# Side-chain swaps in a minibinder against a Georgenia Asp23/Gls24 protein

The target is an Asp23/Gls24 family envelope stress response protein from Georgenia.

Target sequence: MAEQRGAVRVTDRVVERIARTAVLQVDGVAPEGSTTGAIGGALGRTYPRVDCTVAGDHVRVSVEIEMLWPASAARVAREVQEAVADQLGRYAGLRADTVHVLVARVAAAAQEPRRVQ

Starting binder: SNESDEKNSFKIIIVLILPKSISKKKAEKAVKKGEKISKELKKAKWKISYDEKKREIRISVEGPKKLLDEVDDIQKKIMKKIRKTLSQ

Structure prediction before any mutation:
Amino acid sequence: MAEQRGAVRVTDRVVERIARTAVLQVDGVAPEGSTTGAIGGALGRTYPRVDCTVAGDHVRVSVEIEMLWPASAARVAREVQEAVADQLGRYAGLRADTVHVLVARVAAAAQEPRRVQ
Amino acid sequence: SNESDEKNSFKIIIVLILPKSISKKKAEKAVKKGEKISKELKKAKWKISYDEKKREIRISVEGPKKLLDEVDDIQKKIMKKIRKTLSQ
Repeated sequence: MAEQRGAVRVTDRVVERIARTAVLQVDGVAPEGSTTGAIGGALGRTYPRVDCTVAGDHVRVSVEIEMLWPASAARVAREVQEAVADQLGRYAGLRADTVHVLVARVAAAAQEPRRVQ
Repeated sequence: SNESDEKNSFKIIIVLILPKSISKKKAEKAVKKGEKISKELKKAKWKISYDEKKREIRISVEGPKKLLDEVDDIQKKIMKKIRKTLSQ
């Protein structure tokens, strides 16, 4: 339970908003709400998805993103982890002990990637 | 910065949507060939599967952040091999 004590506190929703903002600033991450129906069906939901578990001044973060073509999955994952940890430290005073990043990408097996729907 | 770099983990999932012309047998063959290549990097945890109902092959890998570059290399090989097998 999050308690309301009146001192400087960062709620779980604010923590998730900081992390979500950090994620969306990384080049190659699909914008919020841009997931197409085919991608949404294959991946189950819209992206990004952010889950933060705060304990004291520490936080465990799980981020799920859709990656834009043709970005490098390794670069995107690394930059997301770094941006989330940095911004949670700067703006929430939290130490991100772990930042788990799921990078999802949907592609056609027949290599028809340029048609925008 | 410390221990968080070694504790940070990633997961990458690629979903290949298969056209109806791809048989179950061919999809399963492609999965097996991808799995063989994944053994080139045993430090990462690979899972490759075919979902017949959704007509999808899923290639997932997870591990510590330090493996990302090696994973990127192997994942490209897996994708190339799977697509080649599906086109035969």

None of these binders has been made or assayed, so every structure and outcome is a prediction.

## R83F

In the starting binder, our first working design, R83 on helix 3 hydrogen-bonds to the backbone of target A108. With phenylalanine there, the variant scores far below the start. It cannot be placed reliably on the target, perhaps because an aromatic ring cannot replace arginine's long, flexible hydrogen-bond donor.

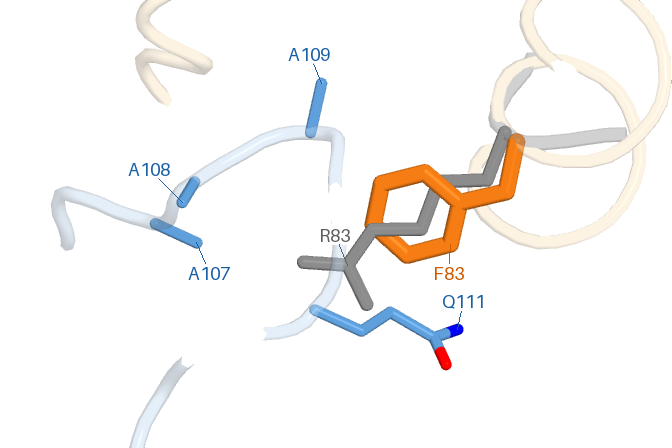
R83F overlaid on the earlier pose, with the old side chain gray, the new one orange and target A107, A108, A109 and Q111 blue. Throughout, dashed lines are the polar contacts of just the one model drawn; the discussion ignores those that don't recur across predictions.

## I13D

Binder I13, on strand 1, rests against target L102 while its backbone pairs with target V103 and R105. Aspartate drops the score far below the working design's and leaves the binding mode uncertain. It forms strands poorly and would put a charge beside a leucine, and either could be responsible.

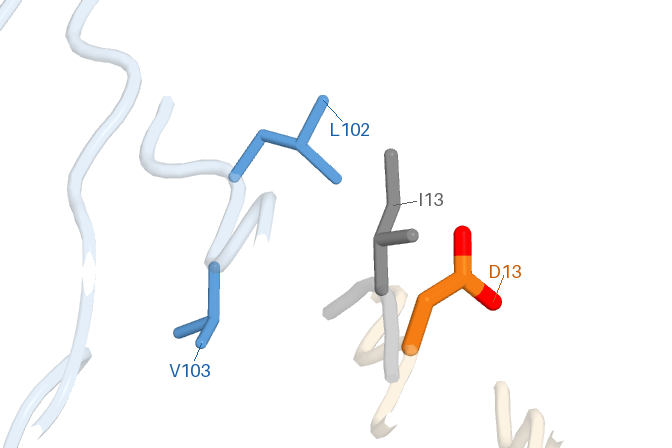
I13D beside target L102 and V103.

## L68V

On the binder's helix 3, L68 nestles against A74, A77 and R78 of a target helix. The valine variant scores far below the working design, with no dependable model of the complex. Valine probably falls short of this patch, and its branching near the backbone suits helices less well.

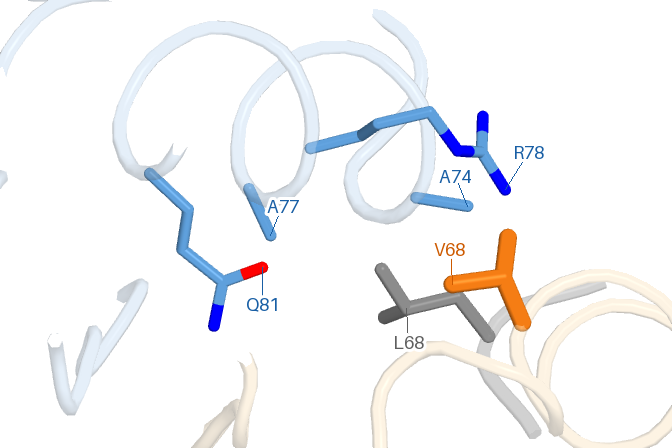
L68V on the earlier pose, with target A74, A77, R78 and Q81.

## F10D

F10, on binder strand 1, only grazes target Q81, H100 and V101. Swapping in aspartate gives a score far below the working design's. No trustworthy placement emerges, which suggests that even a lightly contacting position may need a nonpolar side chain to support the strand.

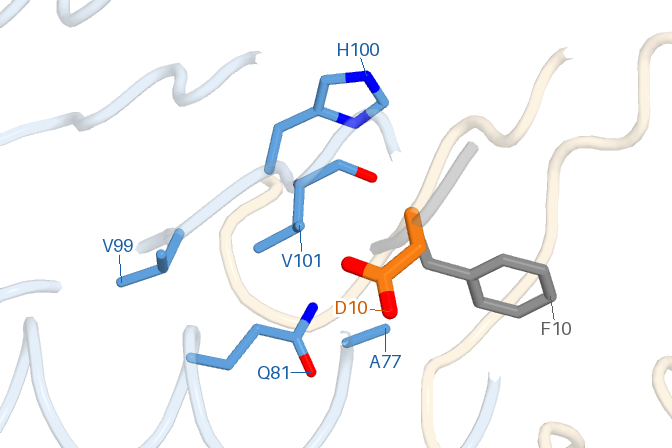
F10D on the earlier pose, with target A77, Q81, V99, H100 and V101.

## K11E

Binder K11 pairs its strand backbone with target V101 and V103 and leans on target L102. With glutamate, the variant scores far above the start and becomes the working design. E11 keeps the same contacts, and binder K7 now touches target T98. The reversed charge may suit this lysine-rich binder and arginine-rich target, but the contacts alone do not explain so large a gain.

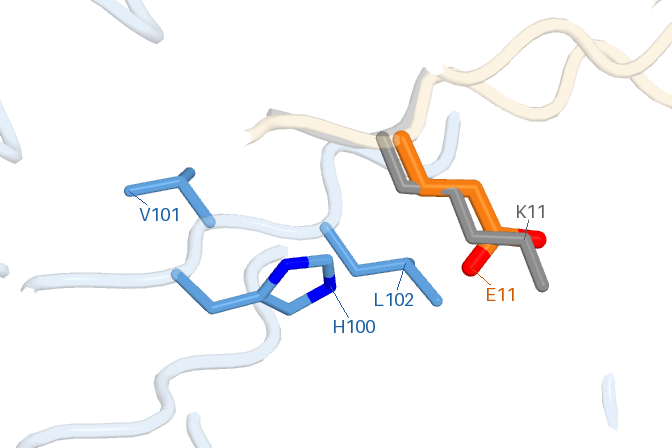
K11E beside target H100, V101 and L102.

## F10L

Leucine replaces binder F10, which now brushes only target H100 and V101. The result falls far below the working design, and its position on the target is unresolved. Being hydrophobic is apparently not enough here, so shape or strand preference may also count.

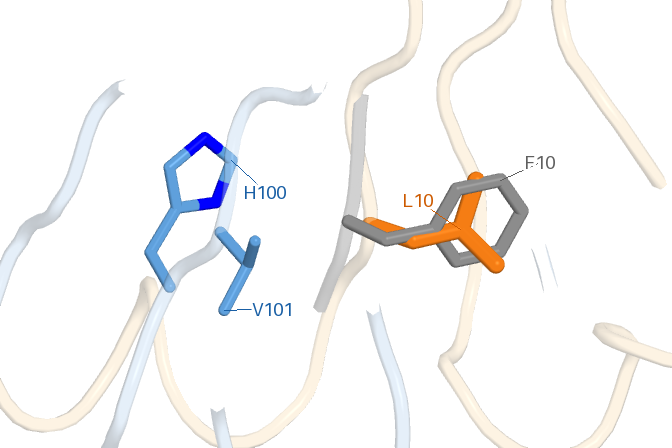
F10L on the earlier pose, with target H100 and V101.

## R83V

In the working design, R83 hydrogen-bonds to the backbones of target A108 and A109 and lies against the latter. Valine scores far below arginine and yields no reliable complex. Like phenylalanine, it has no side-chain donor, so this end of the interface plausibly loses a tether.

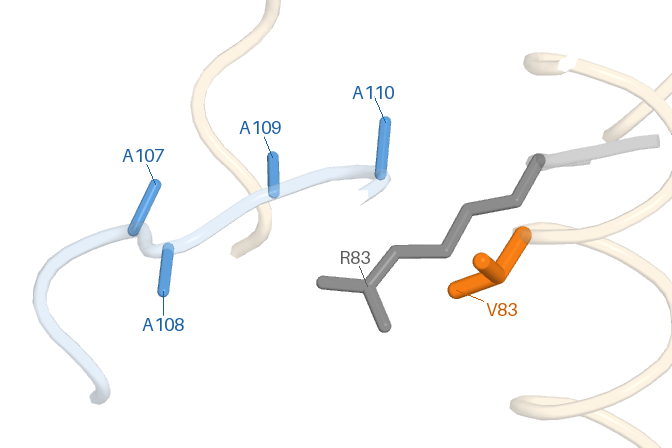
R83V near target A107, A108, A109 and A110.

## F10V/Q75E

Two lightly engaged binder residues change together: F10, near target H100 and V101, and Q75 on helix 3, near target A73. The pair scores above the working design, and both swaps are carried forward.

V10 skims target A77, Q81, H100 and V101, while E75 forms a salt bridge with target R105. Binder I12, I14 and V71 gain packing against target V103, R105 and A74, respectively, and binder D72 gives up its packing against that alanine. The new charge pair and valine's preference for strands could both help, but their shares cannot be separated.

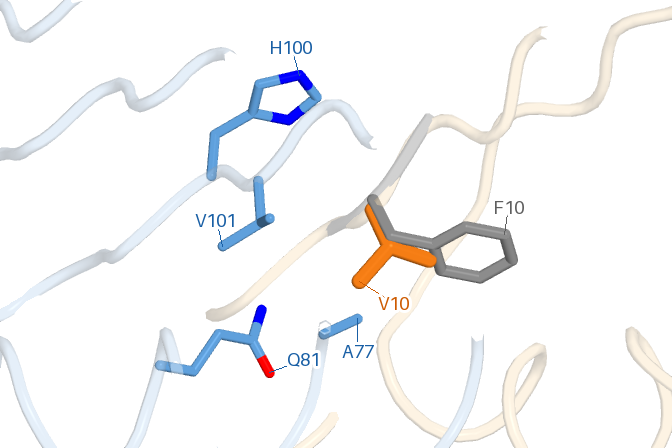
F10V with target A77, Q81, H100 and V101.

## E11V/R83D

Binder E11 pairs with target V101 and V103 and touches target L102, while binder R83 bonds to the backbone of target A108. Changing them to valine and aspartate puts the variant far below the working design.

The binder shifts. V11 meets target H100 and pairs only with target V101, and D83 touches target A108 without a hydrogen bond. Binder S9 also loses its bonds to target Q81, H100 and V101. The strand pairing seems to fray, though either swap could be the cause.

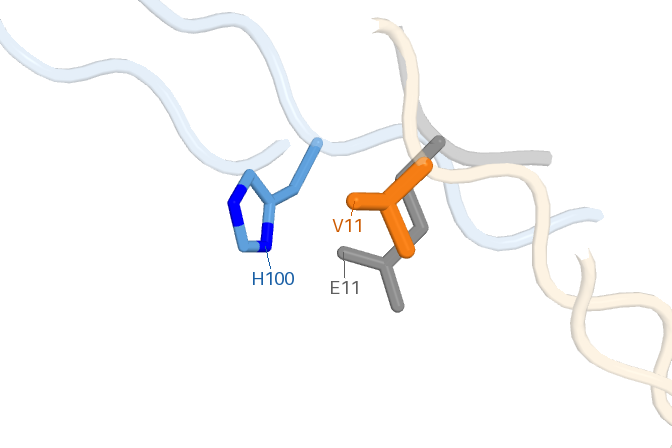
E11V beside target H100, with the old binder overlaid on the new pose.

## I13V

Binder I13 now contacts both L102 and A104 of the target, alongside its backbone pairing. Trimming it to valine scores about level with the working design, which keeps isoleucine. All of the residue's contacts survive, so a slightly smaller branched hydrocarbon appears sufficient.

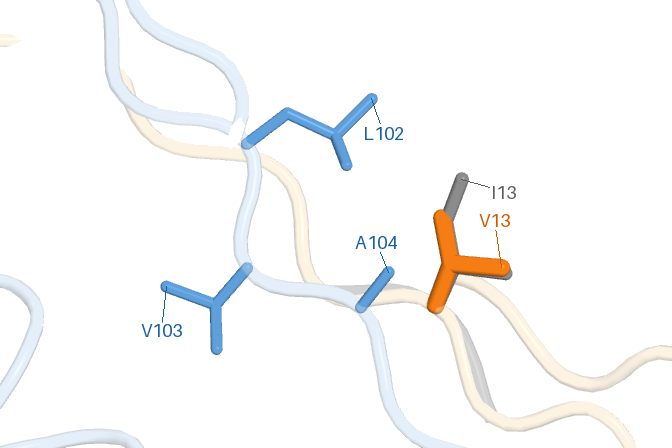
I13V with target L102, V103 and A104.

## V10S

Serine takes the place of binder V10, which lightly touches target A77, Q81, H100 and V101. This variant scores far below the working design. S10 gains a hydrogen bond to target Q81, and binder I17 reaches target I39. However, binder L68 leaves target A77, and binder D72 loses its bonds to the backbones of target A73 and A74. Valine's nonpolar bulk may help seat helix 3 in a way that a new polar contact cannot.

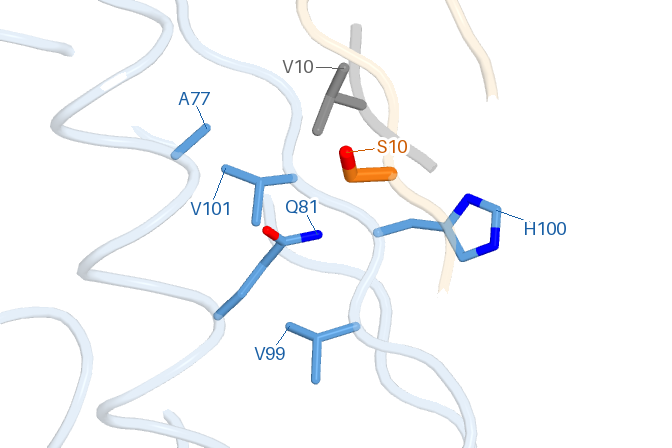
V10S among target A77, Q81, V99, H100 and V101.

## E75W

Binder E75, the salt-bridge partner of target R105, becomes tryptophan. The score lands far below the working design's, and the complex cannot be modelled with confidence. Losing the charge pair is a likely cause, although the bulky ring might also crowd the site.

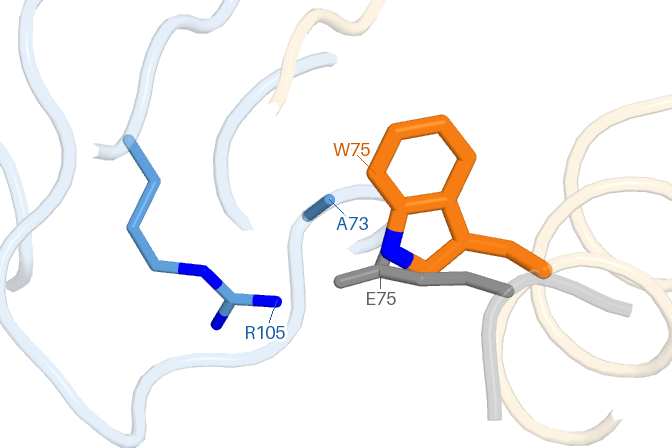
E75W near target A73 and R105.

## I17K

Toward the end of binder strand 1, I17 lies against target V106 and pairs with the backbone of target A107. Lysine scores above isoleucine and joins the working design. K17 keeps both contacts and adds backbone pairing with target A109. Its hydrocarbon stem presumably does the packing while its charged tip stays in water, and the longer pairing may account for the gain.

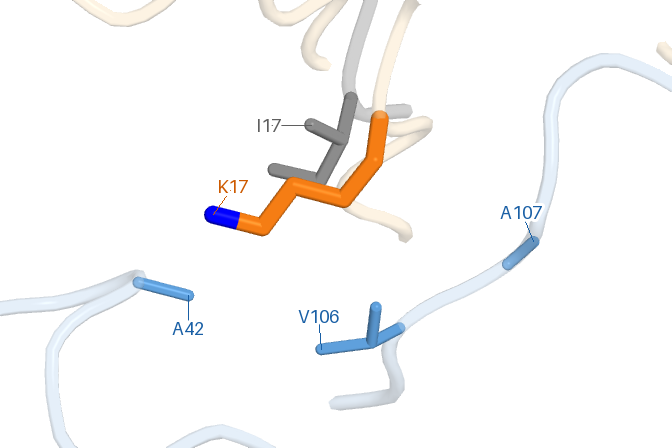
I17K with target A42, V106 and A107.

## V71L

V71, on binder helix 3, sits against target A74. Lengthening it to leucine gives a variant that scores below the working design. L71 touches target A73 as well, and binder V15 and R83 pick up target I39 and Q111, respectively. Yet binder D72 loses its hydrogen bonds to the backbones of target A73 and A74, suggesting that the extra bulk displaces a more valuable interaction.

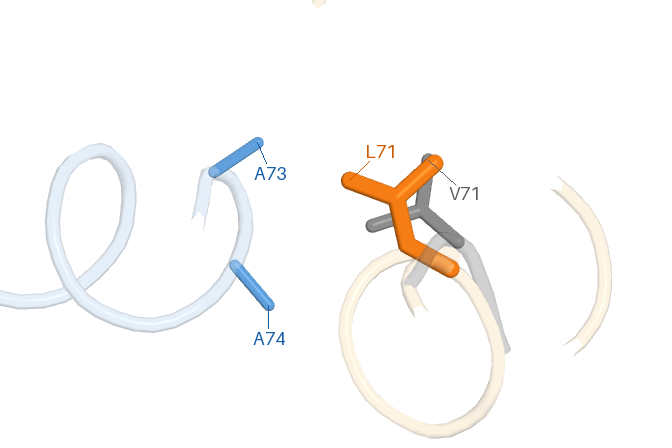
V71L against target A73 and A74.

## I13A

Alanine shortens binder I13, which spans target L102 and A104. The variant comes in far below the working design. Backbone pairing and the contact with target A104 remain, and binder R83 gains target Q111, but A13 no longer reaches target L102. Covering that leucine seems to matter even when the strands stay paired.

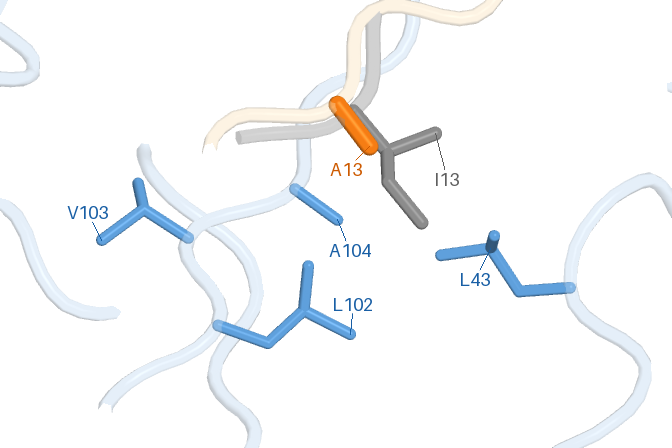
I13A with target L43, L102, V103 and A104.

## I13T

The same binder isoleucine, lying across target L102 and A104, next becomes threonine. This swap scores far below the working design. T13 keeps its backbone bonds but loses both packing contacts, and binder K17 unpairs from target A109, although binder R83 again meets target Q111. Threonine is shaped much like the tolerated valine, which points to its polar hydroxyl as the problem.

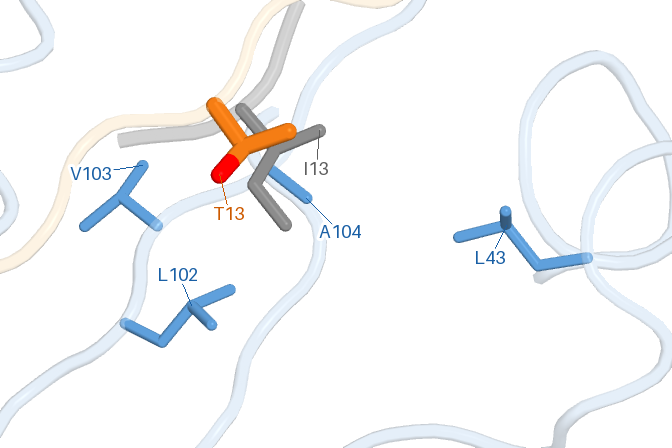
I13T with target L43, L102, V103 and A104.

## I14Q/R83Q

Glutamine replaces both binder I14, a strand residue resting on target R105, and binder R83, bonded to the backbone of target A108. Together the swaps score far below the working design.

Both glutamines preserve those contacts, and Q14 adds a hydrogen bond to target R105. Elsewhere, binder S9 loses its bond to target H100, while binder I12 and I13 lose packing with target V103 and A104, respectively. A less snug strand is a plausible explanation, but neither swap can be blamed alone.

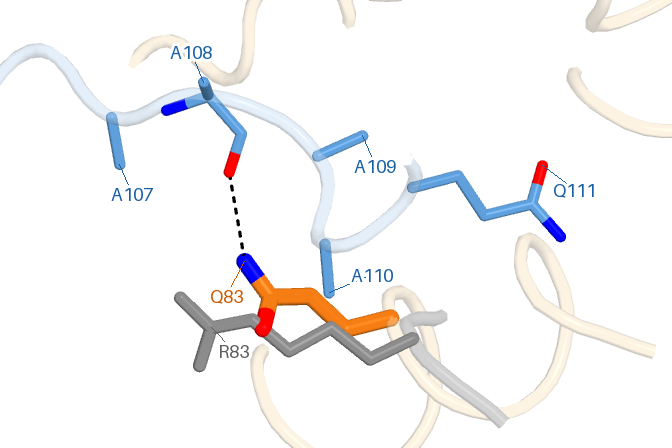
R83Q near target A107, A108, A109, A110 and Q111.

## The final design: F10V/K11E/I17K/Q75E

The best variant carries these four swaps and scores far above the start, with a confidently predicted interface.

Final binder: SNESDEKNSVEIIIVLKLPKSISKKKAEKAVKKGEKISKELKKAKWKISYDEKKREIRISVEGPKKLLDEVDDIEKKIMKKIRKTLSQ

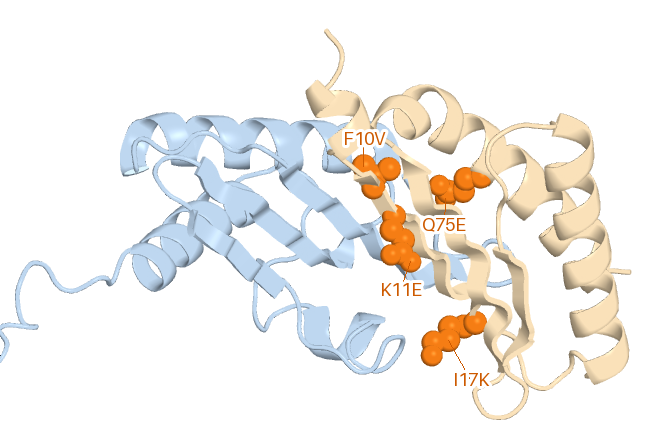
The final complex, with the target pale blue, the binder pale orange and side chains that differ from the start as orange spheres.

The predictions favor a binder strand whose residues 9, 11, 13, 15 and 17 pair with the target backbone from V101 to A109. On that strand, position 13 does best with isoleucine or valine to cover target L102 and A104. Glutamate is preferred to lysine at 11, and lysine to isoleucine at 17. Position 10 accommodates valine or phenylalanine, whereas leucine, serine and aspartate fare badly.

Binder helix 3 supplies the other half of the interface. The favored arrangement sets L68 and a compact V71 against the target helix, with binder D72 bonded to the backbones of target A73 and A74. Acidic residues at binder 69 and 75 meet target R78 and R105, and arginine at binder 83 reaches the backbone of target A108.

The predictions argue against polar or tiny side chains at binder 13, valine at 68, leucine at 71, tryptophan at 75 and hydrophobic replacements at 83. They also disfavor adding a contact at the cost of the strand pairing or the seating of helix 3.